The target is a DUF2267 domain-containing protein with this sequence: MQYDDFIGEVQQRAQLDSREAALSVSRATLTTLSERIDPGQAENLAAQLPDELARFLEDVDDAERFGHGEFVDRVGDREEIDGADAADAAFHARVVVDVLEEAVTGDALEDVKTQLPTDKGYEDLFEVAESDGSPA

The starting design is a 75-residue minibinder: MSRRERHLRRYLRRRRLAPQLPPRERRRFRRQERQKAEIAVSIARGRYASGMSIAAILDEFSPFHWPIVLAALLA

A model of the two together, with the target as the first chain:
């Protein structure tokens, strides 16, 4: 998936006001994700992304261990969307992960999922948007 | 301007602009607002279970979400 396609999908699915907002949301989510997962898995994801996005996954030396609440806090602080609350931040992160899942092969993201706790928040983060018009 | 005022302003702006969207995008907007309400409840319950006060939890959400969050935490 090309950079412009990735950002366009994020903007459209999250209904963000500008492409700059979509980039900011994508940066916030990818940077936070890179802090939570092992550097090797972050590198595997980065290898399948355009350079403009890959760099957000390449700047972390060690994984930090934090729950979904802290994940949402970091995304909210970083995304710089004026007036967005915690629900907005969590939703934006889900959109970015959903687009990321389409941009990479399934093995790379499955490895990431195995590192995260099985709590409701992280499970929801990786939930495919099966309700986007599909009855099943 | 307070954090909650910024949250409310963003919400009202998006709600004011939503009728100008094409029909498919308007349906998506409404669906997403329902999803965000569910997300708000889920986050609020998790933070409450971890010991966060109700006042601190509400401060993280737009006043638009306060009724559903409060109902969920008091149930």
């Amino acid at each position: 998936m090309q950079y412009d396609d990735f950002i366009g999908e994020v903007q459209q699915r999250a209904q963000l006001d500008s492409r700059e907002a979509a980039l900011s949301v994508s940066r916030a989510t990818l940077t936070t994700l890179s802090e939570r997962i092992d550097p090797g898995q972050a590198e595997n994801l980065a290898a399948q992304l355009p350079d403009e996005l890959a760099r957000f996954l390449e700047d972390v030396d060690d994984a930090e261990r934090f729950g979904h609440g802290e994940f949402v806090d970091r995304v909210g602080d970083r995304e710089e969307i004026d007036g967005a609350d915690a629900a907005d931040a969590a939703f934006h992160a889900r959109v970015v992960v959903d687009v990321l899942e389409e941009a990479v092969t399934g093995d790379a993201l499955e490895d990431v999922k195995t590192q995260l706790p099985t709590d409701k928040g992280y499970e929801d983060l990786f939930e495919v948007a099966e309700s986007d018009g599909s009855p099943a | 301007m307070s954090r909650r005022e910024r949250h409310l302003r963003r919400y009202l702006r998006r709600r004011r602009l939503a009728p100008q969207l094409p029909p498919r995008e308007r349906r998506r907007f409404r669906r997403q607002e329902r999803q965000k309400a569910e997300i708000a409840v889920s986050i609020a319950r998790g933070r409450y279970a971890s010991g966060m006060s109700i006042a601190a939890i509400l401060d993280e959400f737009s006043p638009f979400h306060w009724p559903i969050v409060l109902a969920a935490l008091l149930a």

The site centers on the target's I81–D85 loop and the helix after it, where A86, A87 and F91 offer a nonpolar surface beside acidic D88. Target Q15 and D17 form one flank, and G69 and D73 another. The structures here are computed, and every effect on binding comes from how a prediction model rates the interface, not from measurement. Each step mutates the baseline, the best design so far.

## Step 1: E25→H

Binder E25, in helix 2, hydrogen bonds to target Q15 through its backbone. What does E25→H do?

Result: It is expected to hurt badly, and the starting design remains the baseline. The model can no longer place the binder with confidence. Histidine could in principle make the same backbone bond, so the contacts don't explain the loss.

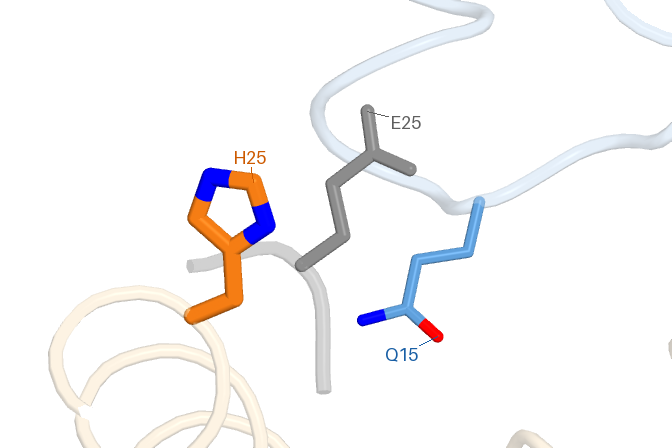
E25→H beside target Q15, with the old side chain in gray, the new one in orange and the target in blue. Throughout, dashed lines are the polar contacts of just the one model drawn; the text counts only contacts that most of the models share.

## Step 2: I39→V

What happens when I39→V trims one carbon from a side chain in binder helix 2?

Result: The mutation is expected to hurt a great deal, so I39 stays. Isoleucine rests against target A87, F91 and R94, while the valine variant has no reliable docked position. The extra carbon may be needed to fill this patch.

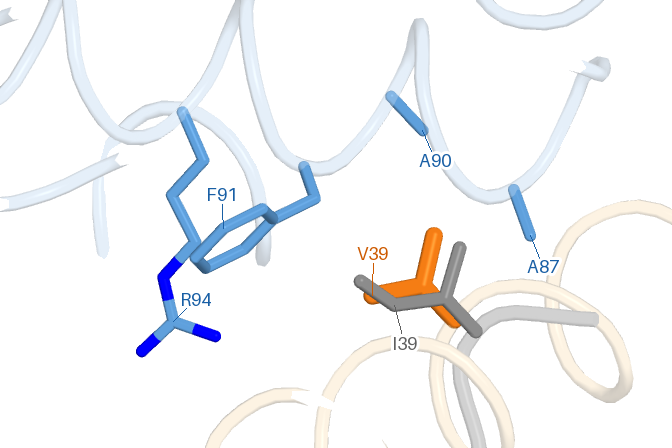
I39→V with target A87, A90, F91 and R94.

## Step 3: H65→K

How does H65→K, which puts a positive charge in binder helix 4, affect the design?

Result: Little change is expected, and the baseline keeps H65. Histidine's hydrogen bond to target D85 becomes a salt bridge, and the lysine also touches target A87. Elsewhere, binder K36 settles against target D88. The added contacts bring no clear predicted gain.

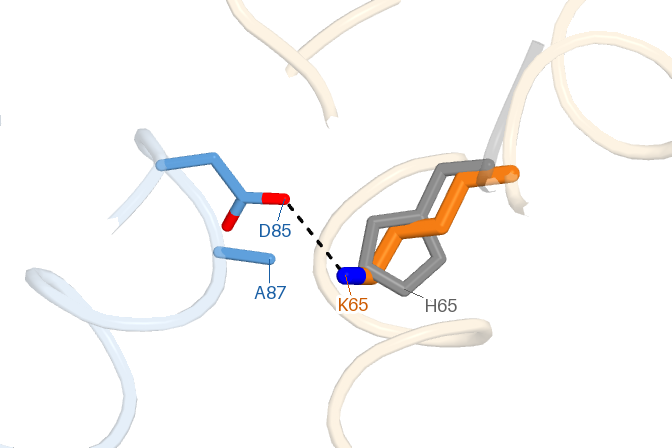
H65→K with target D85 and A87.

## Step 4: K36→F

Binder K36, in helix 2, lies next to target F91. How does the aromatic swap K36→F fare?

Result: It is expected to hurt severely and is dropped. Lysine does two jobs, lying against target F91 while its charged tip pairs with target D88. With phenylalanine, the binder's placement becomes uncertain. A bulky, uncharged ring probably suits the acidic neighbor poorly.

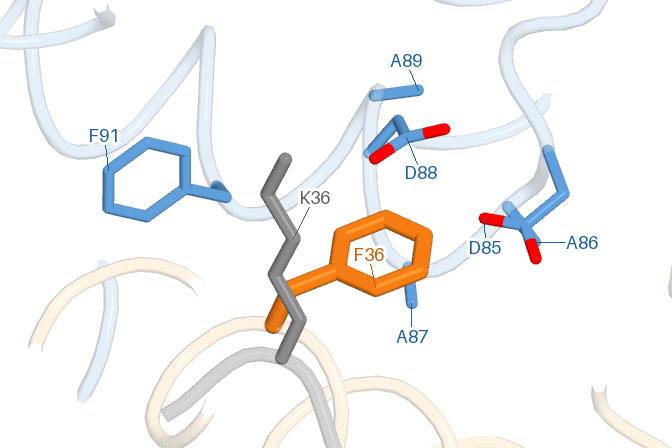
K36→F, laid onto the earlier design's pose, with target D85, A86, A87, D88, A89 and F91.

## Step 5: H7→F

What comes of H7→F, which trades a polar ring for a nonpolar one in binder helix 1?

Result: This is expected to help greatly, and F7 joins the baseline. Histidine hydrogen bonds to the backbone of target G83 and touches G83 and D85. Phenylalanine gives up the bond but lies across G83, A84 and D85. Glycine and alanine leave the loop's backbone accessible, and covering it with a flat, nonpolar ring seems to be worth more than the hydrogen bond.

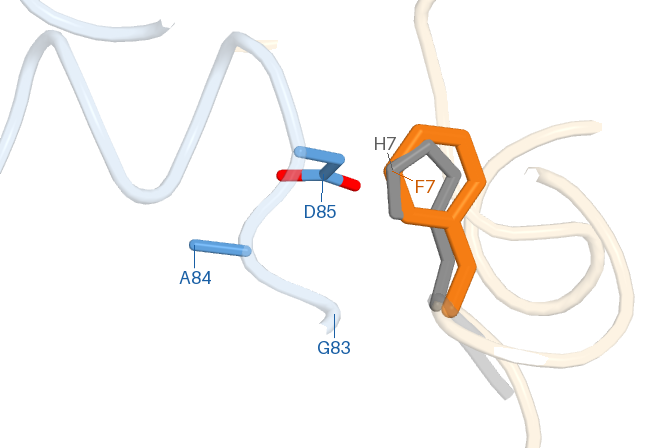
H7→F with target G83, A84 and D85.

## Step 6: A40→V

Binder A40, in helix 2, only grazes target A87. What if A40→V adds bulk there?

Result: The larger residue is expected to hurt sharply, so alanine stays. The model finds no convincing arrangement for the complex. Alanine's light touch may mark a tight space, where a branched side chain would hold the helices apart.

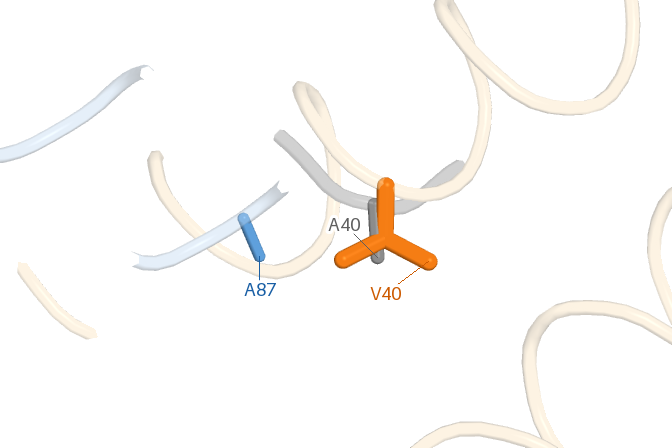
A40→V with target A87.

## Step 7: R13→L

How does the design respond to R13→L in binder helix 1?

Result: It is expected to hurt, and the baseline is unchanged. Binder R13 forms a salt bridge with target D17, whereas leucine makes no lasting contact with the target. Binder Q32 also stops resting against target Q15. The charge pair plausibly helps secure this flank.

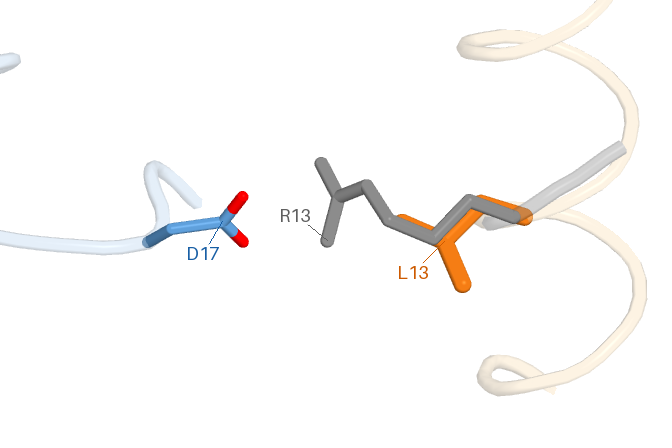
Binder R13→L with target D17.

## Step 8: R10→V

What does R10→V, a short branched residue in binder helix 1, do to the interface?

Result: The mutation is expected to hurt heavily and is set aside. Arginine runs along target G83 and A84 and forms a salt bridge with D88. Valine touches only target D82 and G83. Lost reach is a plausible cause, though this step cannot separate size from charge.

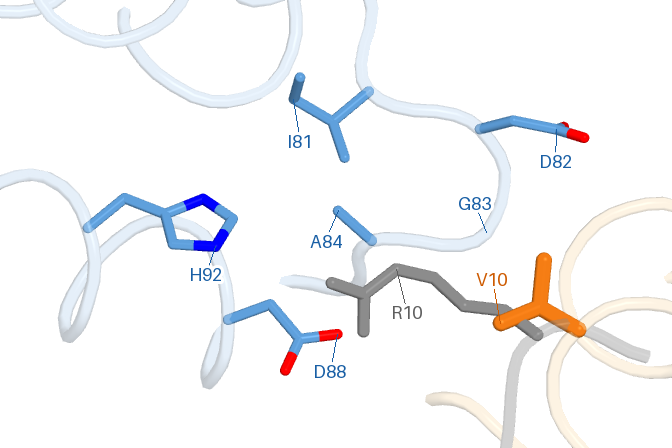
R10→V with target I81, D82, G83, A84, D88 and H92.

## Step 9: Q32→K

What follows when Q32→K replaces a neutral amide with a positive charge in binder helix 2?

Result: Lysine is expected to hurt a lot, so the baseline holds. Glutamine hydrogen bonds to the backbone of target R13 and fits against target Q15 and F91. The variant cannot be docked with confidence, perhaps because lysine is too long or its charge is unwelcome near target R13.

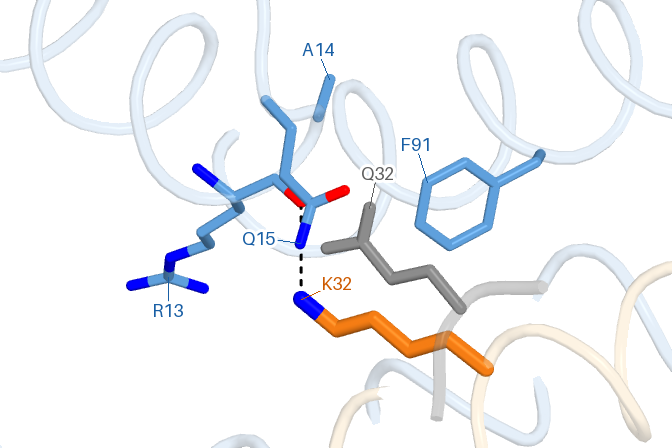
Q32→K with target R13, A14, Q15 and F91.

## Step 10: Q32→Y

With target F91 nearby, how does Q32→Y fare at the same binder position?

Result: It too is expected to hurt badly and is not kept. Glutamine's contacts with target R13, Q15 and F91 give way to a complex too uncertain to interpret. The ring may be too large to fit where the amide meets the target's backbone.

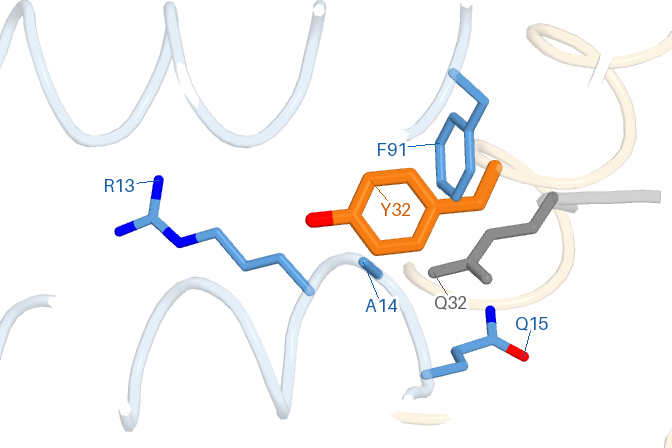
Q32→Y with target R13, A14, Q15 and F91.

## Step 11: R10→T

Back in binder helix 1, what is the effect of the small, polar substitution R10→T?

Result: Threonine is expected to hurt, though less than valine, and R10 remains. It keeps contact with target G83 but loses A84 and the D88 salt bridge. Binder R47 also loses its hydrogen bond to the backbone of target G69. However, binder R14 now pairs with target D88 and binder S62 leans on target D85, which may soften the loss.

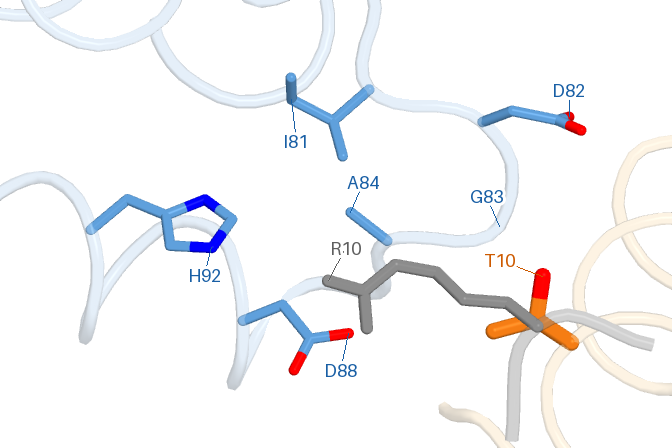
R10→T with target I81, D82, G83, A84, D88 and H92.

## Step 12: Q32→N

What happens when Q32→N keeps the binder's amide but shortens its side chain by one carbon?

Result: The change is expected to help, and N32 enters the baseline. Asparagine retains the bond to target R13's backbone and the contact with F91, and it now hydrogen bonds to Q15, which glutamine only rested against. Binder R28 gains contact with target R13, while binder I39 trades target R94 for A90. The shorter amide appears to match this spot more closely.

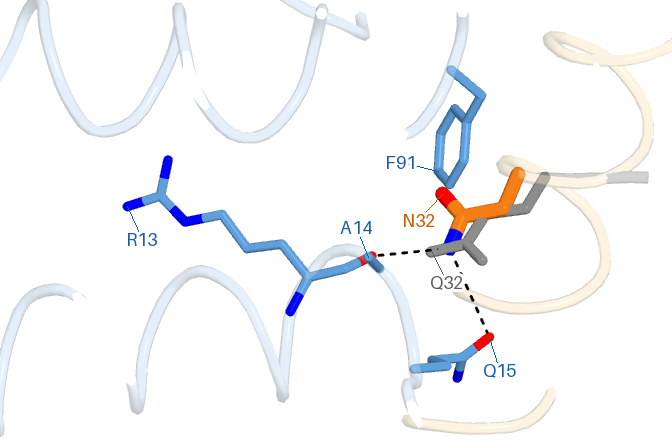
Q32→N with target R13, A14, Q15 and F91.

## Step 13: I68→D

Binder I68, in helix 4, has no consistent contact with the target. Does I68→D make a difference?

Result: It is expected to help, so D68 is carried forward. Aspartate makes no steady contact either, and the changes appear elsewhere. Binder I39 regains target R94, binder R47 presses against target G69, and binder H65 loses its hydrogen bond to target D85. The binder may sit a little differently, but the contacts give no direct explanation.

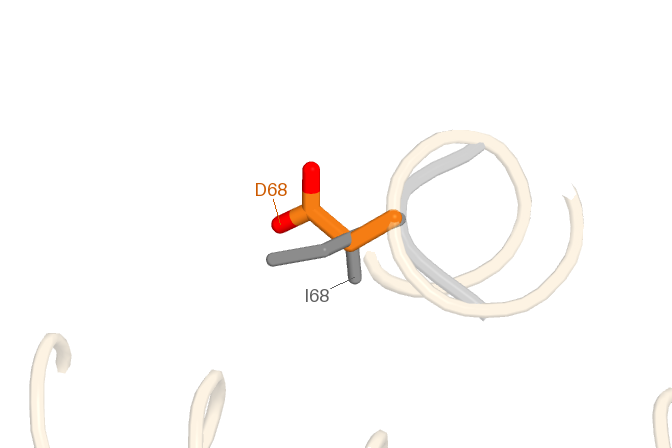
I68→D, with no target residue close enough to be drawn.

## Step 14: R10→Y

How does R10→Y, a large aromatic residue in binder helix 1, compare with the baseline?

Result: It is expected to be about neutral, and arginine stays. In this baseline, R10 touches target G83 and pairs with D88. Tyrosine gives up the salt bridge but spreads over target I81, G83 and A84, while binder R47 loses its hold on target G69. Broader packing may make up for the missing charge in a way that valine and threonine cannot.

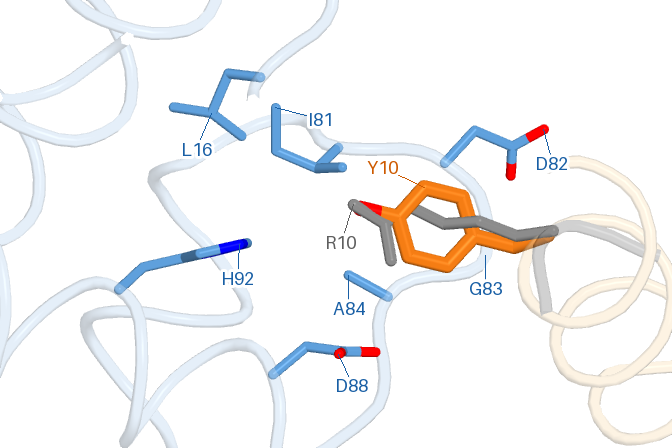
R10→Y with target L16, I81, D82, G83, A84, D88 and H92.

## Step 15: R47→K

What does R47→K, one positive residue for another, change in binder helix 2?

Result: Predicted binding stays about level, so R47 is retained. Lysine keeps the salt bridge to target D73 and the contact with G69, but not the hydrogen bond to G69's backbone. Binder H65 picks up a contact with target A87. That backbone bond looks dispensable here.

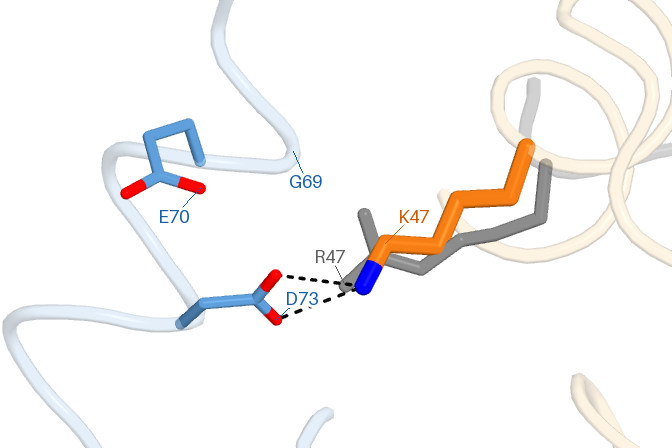
R47→K with target G69, E70 and D73.

## Step 16: F29→L

What happens when F29→L removes an aromatic ring from binder helix 2?

Result: It is expected neither to help nor to hurt appreciably, and F29 stays. Both residues hydrogen bond to target Q15 through their backbone, which may be why the swap is tolerated. Leucine also rests against Q15, and binder H65 meets target A87, with no clear benefit.

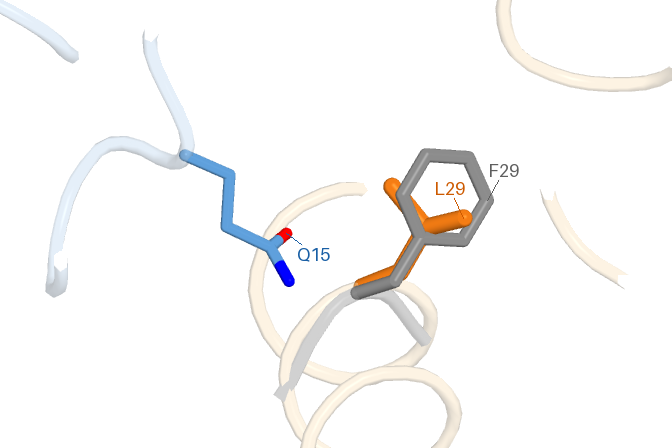
F29→L with target Q15.

## What this target wants

The best design carries H7→F + Q32→N + I68→D. Together these mutations are expected to help greatly relative to the start, and the interface is predicted with confidence.

Its sequence is: MSRRERFLRRYLRRRRLAPQLPPRERRRFRRNERQKAEIAVSIARGRYASGMSIAAILDEFSPFHWPDVLAALLA

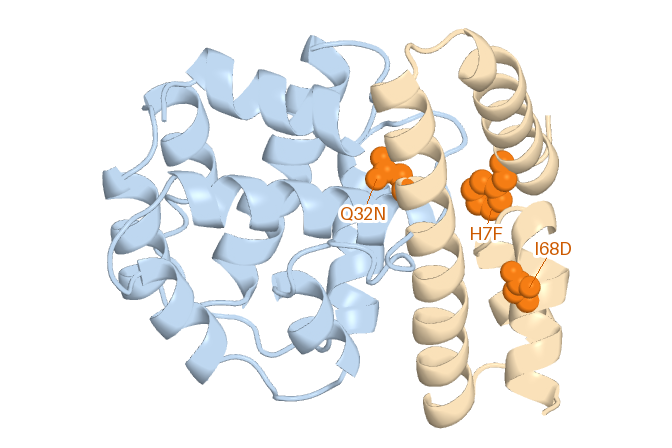
The final complex, with the target in pale blue, the binder in pale orange and the side chains of H7→F + Q32→N + I68→D as orange spheres.

The predictions favor closely fitted nonpolar side chains at the center: phenylalanine at binder position 7 over the target's G83–D85 stretch, isoleucine at 39 against target A87, A90, F91 and R94, and a small alanine at 40. At binder position 32 they favor a short amide that can hydrogen bond to target Q15 and the backbone of target R13.

Around that center, they favor positive residues facing the target's aspartates: binder R10 and K36 with D88, binder R13 with D17, and binder R47 with D73. Binder R6 pairs with target D82 too, though no step tests it. There is some freedom, since tyrosine does about as well at binder position 10, leucine at 29, and lysine at 47 or 65. Aspartate is preferred to isoleucine at binder position 68, for unclear reasons.

In the binder, the predictions argue against small branched residues at 10, leucine at 13, histidine at 25, lysine or tyrosine at 32, and phenylalanine at 36. Size at 39 and 40 deserves particular care, because valine is expected to hurt badly at both, whether it shrinks the side chain or enlarges it.